Researcher: What surface does this nanobody cover on its target, a glutaredoxin domain-containing protein?

The target is: MNVKVYSKVNCFPCKLTKRWLSEHNVNYDYEEFDPKEEADYAVVRERLMEYGFMSFPVVTITDDENNVINKWSGFAPNKLKSLIK

The starting binder is: QVQLQESGGGLVQAGGSLRLSCAASGTTISLYAFGWYRQAPGKERELVAGITSATITDYADSVKSRFTISRDNAKNTVYLQMNSLKPEDTAVYYCAAQDLPNNFDTYWGQGTQVTVSS

Structure prediction before any mutation:
């Protein structure tokens, strides 16, 4: 099970999500996008919107075969709890 | 449009206190997360304190125990109480609204200057 967080520079809800995962000993990958890097940021933002995400952070959960098990946007403690037993 | 206006900045001696206010208009703040950020000359903007709609707070290590973020939903205002101020706290302080529906962007205020003299 692979947890990935997509975030942006200067994002308090992204920091909360990262903190929650770390405090609960969940391994995760974290990728941070900088709005000042306009071309790269616009591509990522548009791609995330096409998949129906509404805001940063975006969290995706994949299995070892890279199938998406779950995904959501925003700081969501109730959904994050599903990653611990 | 959502608009944020900071106030309460100024010049203060080291060890002193200031209270910053962030008044919101064009929306109600009750369901959104807010953050106070600061930017000193020549440095990148950094998160100082944040608060969720559920009043969960977090602080930068450099300001823990000295600064307190709070919100008053009835006044549509977020506050930053700043105690035991140090010269390194000198910066422009910005209020930010995040987690707004259908918006990947952050709404920023115009900023308020805080200057702490030694």
């Amino acid at each position: 099970m692979n947890v990935k967080v997509y975030s942006k520079v200067n994002c308090f809800p992204c920091k909360l999500t990262k903190r929650w995962l770390s405090e609960h000993n969940v391994n995760y990958d974290y990728e941070e996008f900088d709005p000042k890097e306009e071309a790269d940021y616009a591509v990522v933002r548009e791609r995330l919107m096409e998949y129906g995400f509404m805001s940063f952070p975006v969290v995706t959960i994949t299995d070892d075969e890279n199938n998406v098990i779950n995904k959501w946007s925003g700081f969501a403690p109730n959904k994050l709890k599903s990653l611990i037993k | 449009q959502v608009q944020l206006q900071e106030s309460g900045g100024g010049l203060v001696q080291a060890g002193g206190s200031l209270r910053l206010s962030c008044a919101a208009s064009g929306t109600t703040i009750s369901l959104y997360a807010f953050g106070w950020y600061r930017q000193a000359p020549g440095k990148e903007r950094e998160l100082v304190a944040g608060i969720t709609s559920a009043t969960i707070t977090d602080y930068a290590d450099s300001v823990k125990s000295r600064f307190t973020i709070s919100r008053d939903n009835a006044k549509n205002t977020v506050y930053l109480q700043m105690n035991s101020l140090k010269p390194e706290d000198t910066a422009v302080y910005y209020c930010a609204a995040q987690d707004l529906p259908n918006n990947f962007d952050t709404y920023w205020g115009q900023g308020t200057q805080v200057t702490v003299s030694s």

Modeller: It covers the loop and helix around target Cys11, Phe12 and Lys15, and a neighbouring patch around Met49, Met54 and Phe56. All structures and outcomes here are computed predictions, not laboratory measurements. Numbering runs sequentially along each chain, without an antibody scheme.

Researcher: The first round changes the binder with Asp58Glu and Phe104Leu. Asp58, in CDR2, forms salt bridges with target Lys15 and Arg19; Phe104, in CDR3, nestles among target Arg45, Met49, Met54 and Phe56. Weaker or stronger?

Modeller: Weaker, the prediction says. No reliable pose emerges, and either change could be responsible.

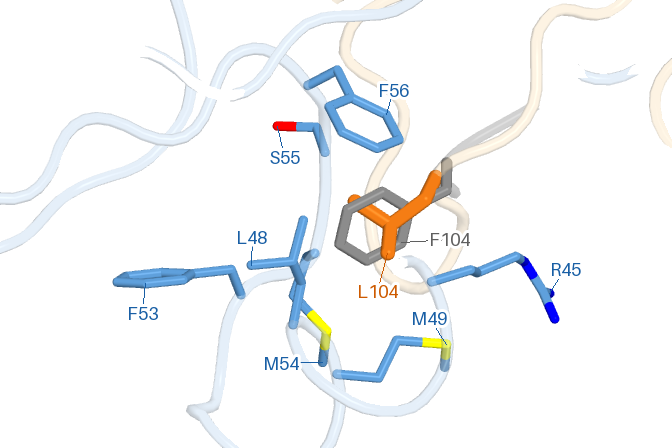
Phe104Leu, with the old side chain gray, the new one orange, and target residues including Met49, Met54 and Phe56 blue. These views use one predicted model apiece and draw its polar contacts as dashes; only those that persist from model to model count as bonds in the text.

Researcher: Ala33, in CDR1, grazes target Phe12 and Pro13. With only Ala33Lys, would binding stay the same?

Modeller: No, predicted binding falls sharply, with no dependable pose. A long, charged side chain probably fits poorly against these nonpolar rings.

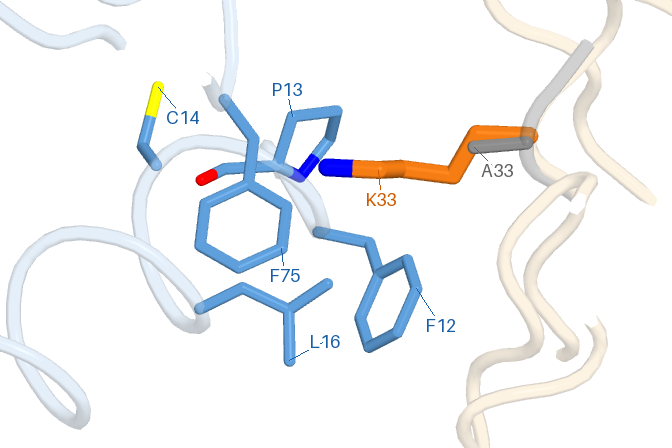
Ala33Lys, overlaid on the earlier pose, near target Phe12 and Pro13.

Researcher: What is your verdict on Phe104Tyr with Asp105Tyr? Beside the Phe104 patch, binder Asp105 brushes target Lys8, Tyr41 and Arg45.

Modeller: Very unfavourable for predicted binding, and the placement is uncertain. Added bulk or the loss of an acid near basic residues might contribute.

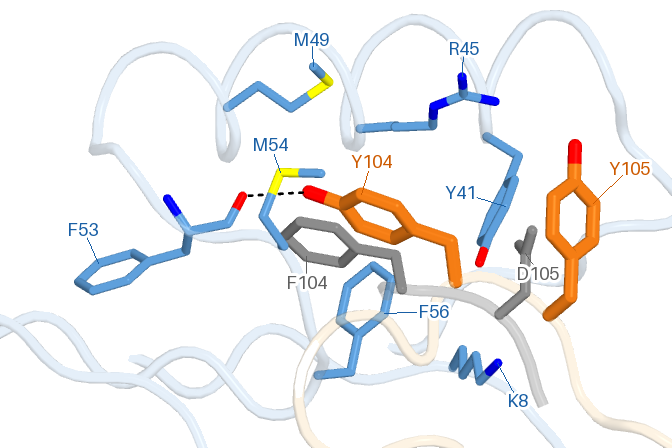
Phe104Tyr and Asp105Tyr near target Lys8, Tyr41, Arg45 and Met54.

Researcher: Tyr59Trp alters a CDR2 residue just reaching target Lys15, and Phe104Ile replaces the ring against target Met54 and Phe56. Up, down or flat?

Modeller: Far down, as modelled, without a settled pose. Branched isoleucine may match the patch poorly, though the tryptophan could matter too.

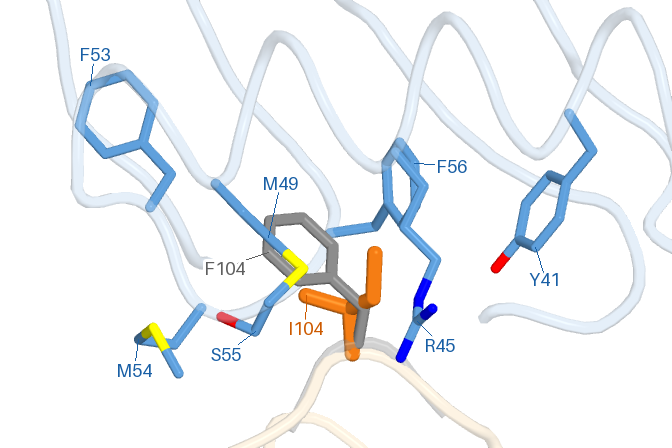
Phe104Ile among target Arg45, Met49, Met54 and Phe56.

Researcher: In CDR3, Gln98 hydrogen-bonds to the target backbone at Asn10 and Phe12, and Asn102 rests on target Met54. Do Gln98Glu and Asn102Ile do anything?

Modeller: Yes, they strengthen predicted binding, and the pair becomes the baseline. Glu98 keeps the Phe12 bond, Ile102 only skims Met54, and binder Tyr37 gains a bond to the target's Cys11 backbone. An acid may suit nearby target Lys8, but neither change is isolated.

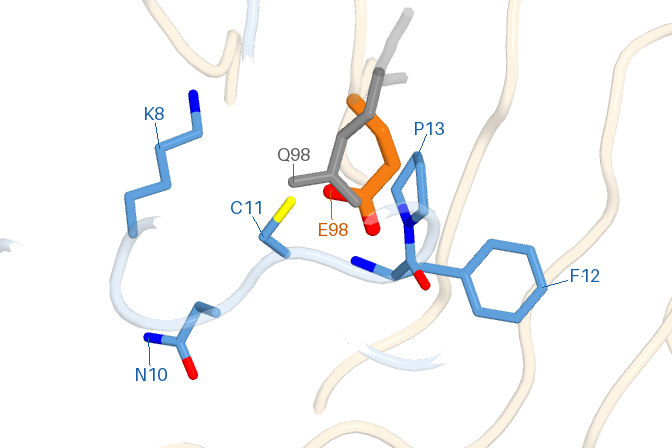
Gln98Glu beside target Lys8, Asn10, Cys11 and Phe12.

Researcher: Next come Asp58Glu, at the salt bridges to target Lys15 and Arg19, and Asp99Tyr, where CDR3 lightly touches target Pro13, Ser55 and Phe56. Weaker or stronger than the baseline?

Modeller: Most likely weaker. Glu58 keeps Arg19 but loses Lys15 and approaches the like charge of target Glu23, so the longer acid may overreach. Tyr99 finds no steady partner, and binder Tyr37 loses its bonds to the target backbone.

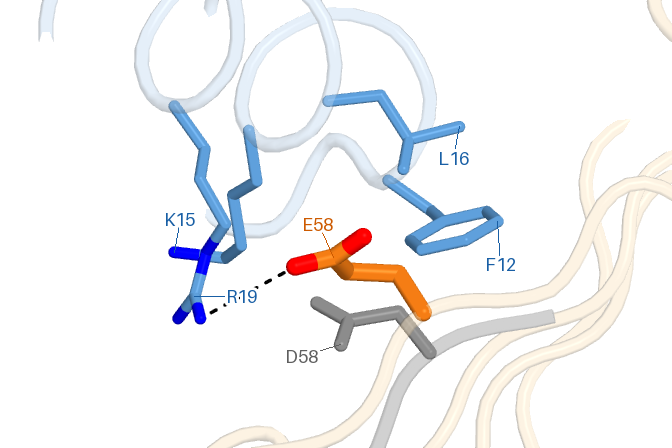
Asp58Glu with target Phe12, Lys15, Leu16 and Arg19.

Researcher: In CDR2, Gly50 and Ile56 graze target Phe12, and Ile56 also target Phe75. Would binding hold steady with Gly50Asn and Ile56Phe?

Modeller: No, it is predicted to drop steeply, with no trustworthy pose. Both add bulk, so crowding around Phe12 is plausible.

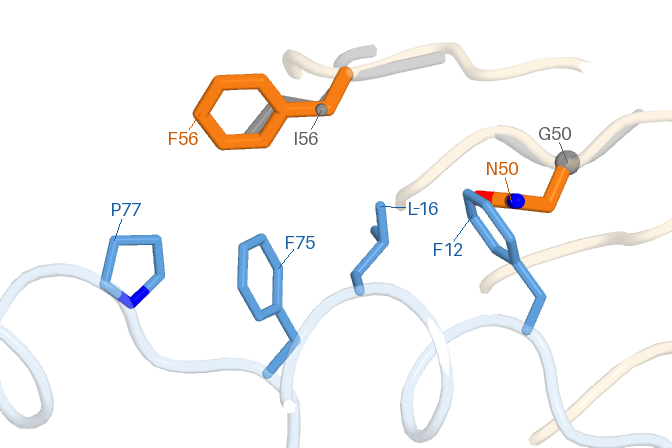
Gly50Asn and Ile56Phe, overlaid on the earlier pose, near target Phe12, Leu16 and Phe75.

Researcher: How do you judge Leu100Val with Pro101Val? Both CDR3 residues only brush target Met54 and Ser55.

Modeller: Strongly unfavourable in the prediction, which yields no clear pose. Such light contacts don't explain it; the loop's shape may be disturbed.

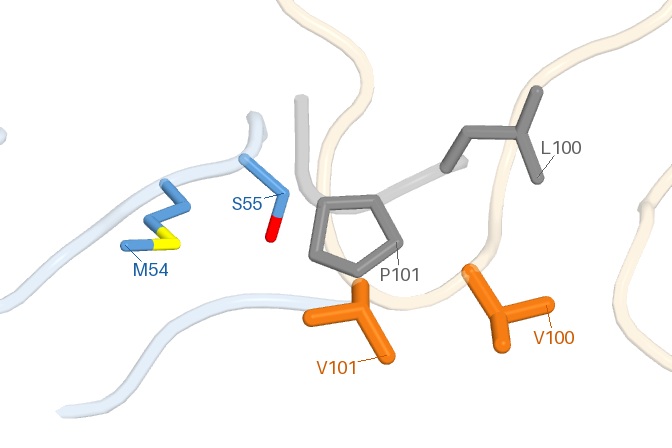
Leu100Val and Pro101Val near target Met54 and Ser55.

Researcher: And Leu100Phe alone, at that same light contact: up, down or flat?

Modeller: Far down, by computation, and the pose is unresolved. Perhaps leucine supports the loop in a way a ring cannot.

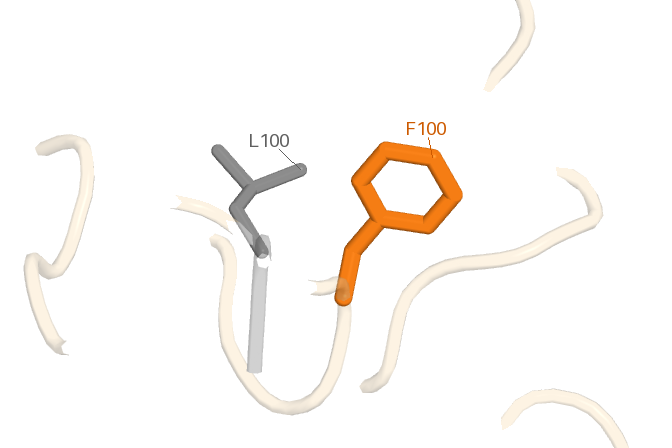
Leu100Phe, with no target residue near enough to draw.

Researcher: Does Phe104Tyr alone do anything? The original ring lies against target Arg45, Leu48, Met49 and Phe53 through Phe56.

Modeller: Yes, it greatly weakens predicted binding and leaves no reliable pose. One added hydroxyl suffices, suggesting a snug, largely nonpolar site.

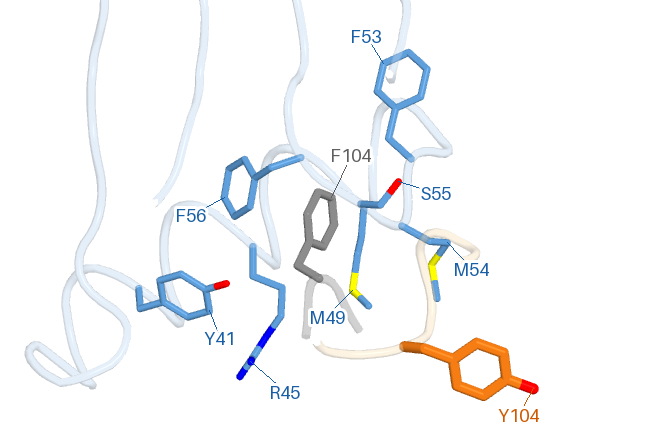
Phe104Tyr, overlaid on the earlier pose, among target Arg45, Met49, Met54 and Phe56.

Researcher: Thr52Asn changes a CDR2 residue resting on target Phe12, while Phe104Gln replaces that same ring. Stronger or weaker?

Modeller: Much weaker, most likely, with no convincing placement. Both put polar amides against nonpolar surfaces, though their effects can't be separated.

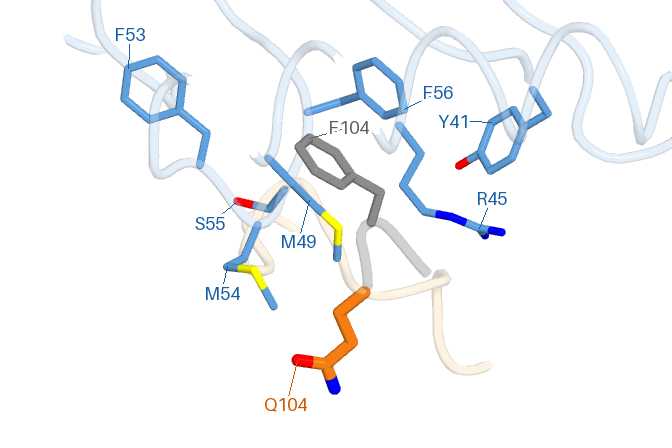
Phe104Gln, overlaid on the earlier pose, among target Met49, Met54 and Phe56.

Researcher: If Phe104Leu were the only change, at the patch around target Met49 and Phe56, would binding remain the same?

Modeller: No, expected binding drops greatly and the pose becomes uncertain. Hydrophobicity alone seems insufficient; the ring's size and flatness probably matter.

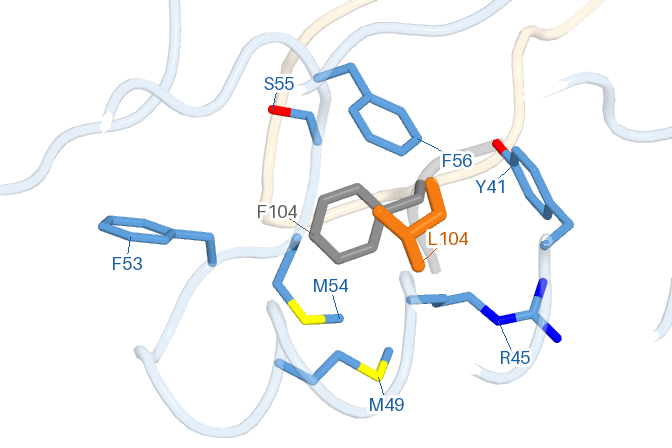
Phe104Leu, overlaid on the earlier pose, among target Met49, Met54 and Phe56.

Researcher: What about Thr52Tyr with Asp99Tyr? Thr52 leans on target Phe12, and Asp99 skims target Pro13, Ser55 and Phe56.

Modeller: Favourable: predicted binding rises, and both enter the baseline. Tyr52 spreads across target Phe12, Pro13, Leu16 and Phe75, bonding to the Phe75 backbone. Binder Ile56 now meets Leu16 and Phe75, and Glu98 pairs with target Lys8, although Tyr37 loses its backbone bonds. Tyr99 has no steady contact, which points to Tyr52 without proving it.

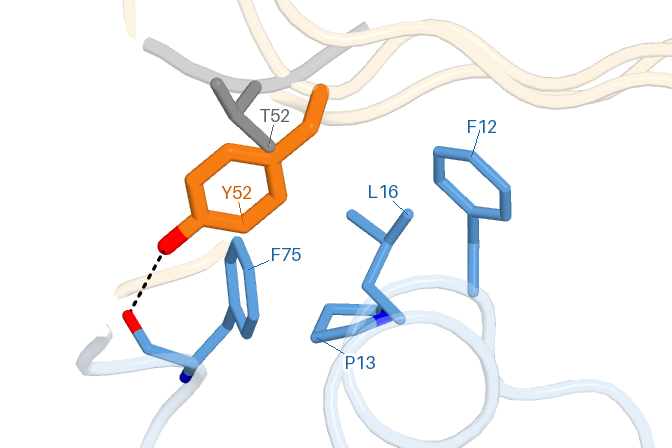
Thr52Tyr against target Phe12, Pro13, Leu16 and Phe75.

Researcher: Ile102 now sits against target Met54. Is Ile102Tyr up, down or flat?

Modeller: About flat in the prediction, so the baseline keeps isoleucine. Tyrosine also lies against Met54, apparently serving about as well.

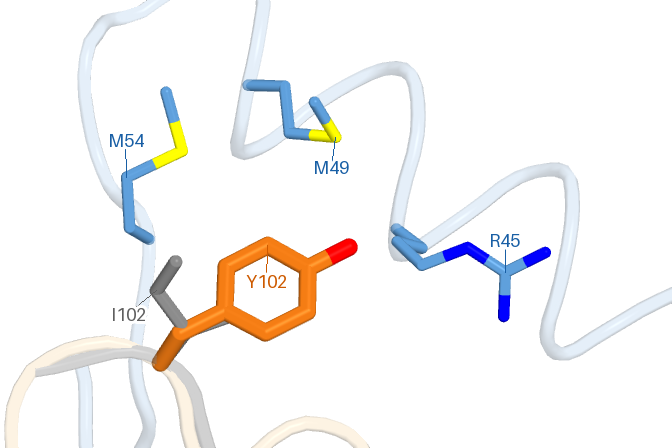
Ile102Tyr near target Arg45, Met49 and Met54.

Researcher: Do Gly50Ser and Phe104Lys have any effect? Gly50 grazes target Phe12; Phe104 contacts target Arg45, Met49, Met54 and Phe56.

Modeller: Yes, modelled binding is far weaker, with no dependable pose. Lysine brings positive charge to a greasy patch beside Arg45, a likely mismatch, though serine may contribute.

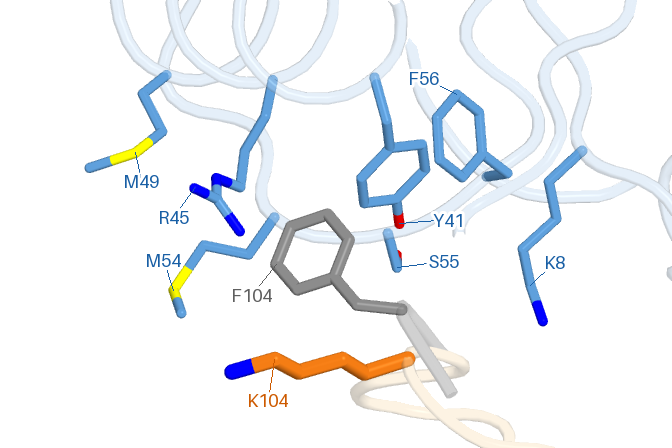
Phe104Lys among target Arg45, Met49, Met54 and Phe56.

Researcher: Thr106, in CDR3, hydrogen-bonds to target Lys8 and the Asn10 backbone. Would Thr106Asn bind weaker or stronger?

Modeller: Stronger, most likely, and it joins the baseline. Asn106 keeps both bonds. Binder Thr57 gains a backbone bond to target Arg19, while binder Asn103 loses one to target Met54. These contacts don't clearly explain the gain.

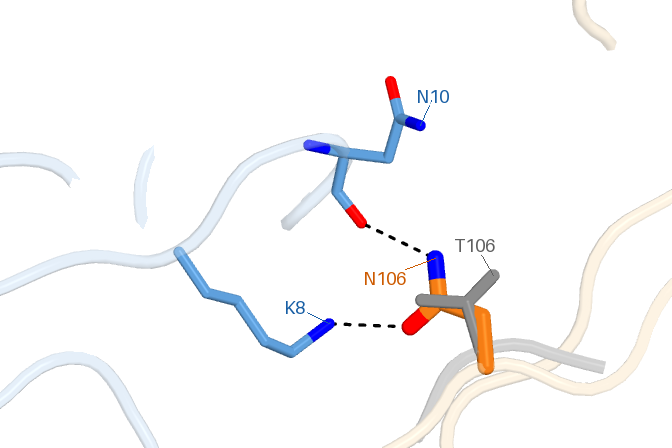
Thr106Asn with target Lys8 and Asn10.

Researcher: Would binding be unchanged with Gly50Ile and Tyr52Arg? Gly50 brushes target Phe12, and Tyr52 covers target Phe12, Pro13, Leu16 and Phe75.

Modeller: No, predicted binding falls a long way, and no pose is convincing. Isoleucine may crowd Phe12, and arginine puts charge on a nonpolar surface.

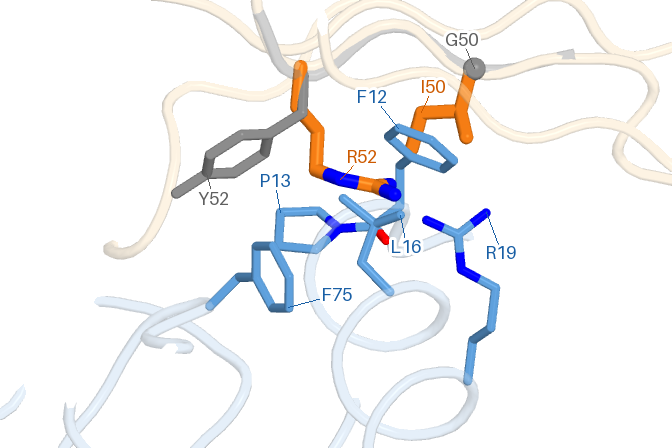
Gly50Ile and Tyr52Arg, overlaid on the earlier pose, near target Phe12, Leu16 and Phe75.

Researcher: And your verdict on Phe104Ala, removing the ring from target Arg45, Met49, Met54 and Phe56?

Modeller: Very unfavourable for computed binding. Ala104 makes only a backbone bond to target Lys8. Binder Ile102 picks up target Tyr41 and Leu48, but apparently cannot compensate for the ring.

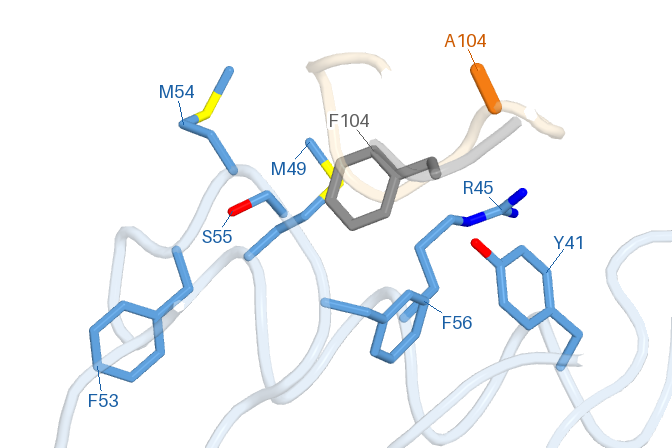
Phe104Ala among target Arg45, Met49, Met54 and Phe56.

Researcher: Which design is best overall?

Modeller: The one carrying Thr52Tyr, Gln98Glu, Asp99Tyr, Asn102Ile and Thr106Asn. It is predicted to bind far better than the start, with a confidently modelled interface.

Its sequence is: QVQLQESGGGLVQAGGSLRLSCAASGTTISLYAFGWYRQAPGKERELVAGIYSATITDYADSVKSRFTISRDNAKNTVYLQMNSLKPEDTAVYYCAAEYLPINFDNYWGQGTQVTVSS

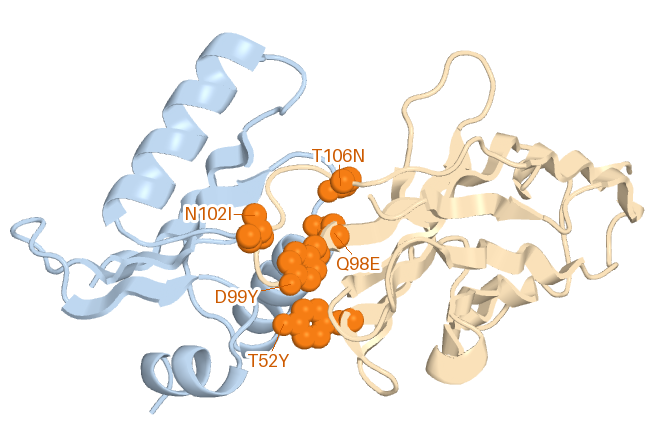
The final complex, with the target pale blue, the binder pale orange and changed side chains as orange spheres.

Researcher: So what does this target want from a binder?

Modeller: The predictions favor two aromatic anchors: phenylalanine at 104 against target Met49, Met54 and Phe56, and tyrosine at 52 across target Phe12, Pro13, Leu16 and Phe75. Around them, they favor a short acid at 58 for target Lys15 and Arg19, with Glu98 and Asn106 facing target Lys8. Position 102 accepts isoleucine or tyrosine. Support for binder positions 52, 58 and 98 comes from paired changes, so it is less direct.

They argue against replacing binder Phe104, even with tyrosine or leucine, putting lysine at 33, or disturbing Leu100. Enlarging Gly50 also looks risky, although it never changes alone.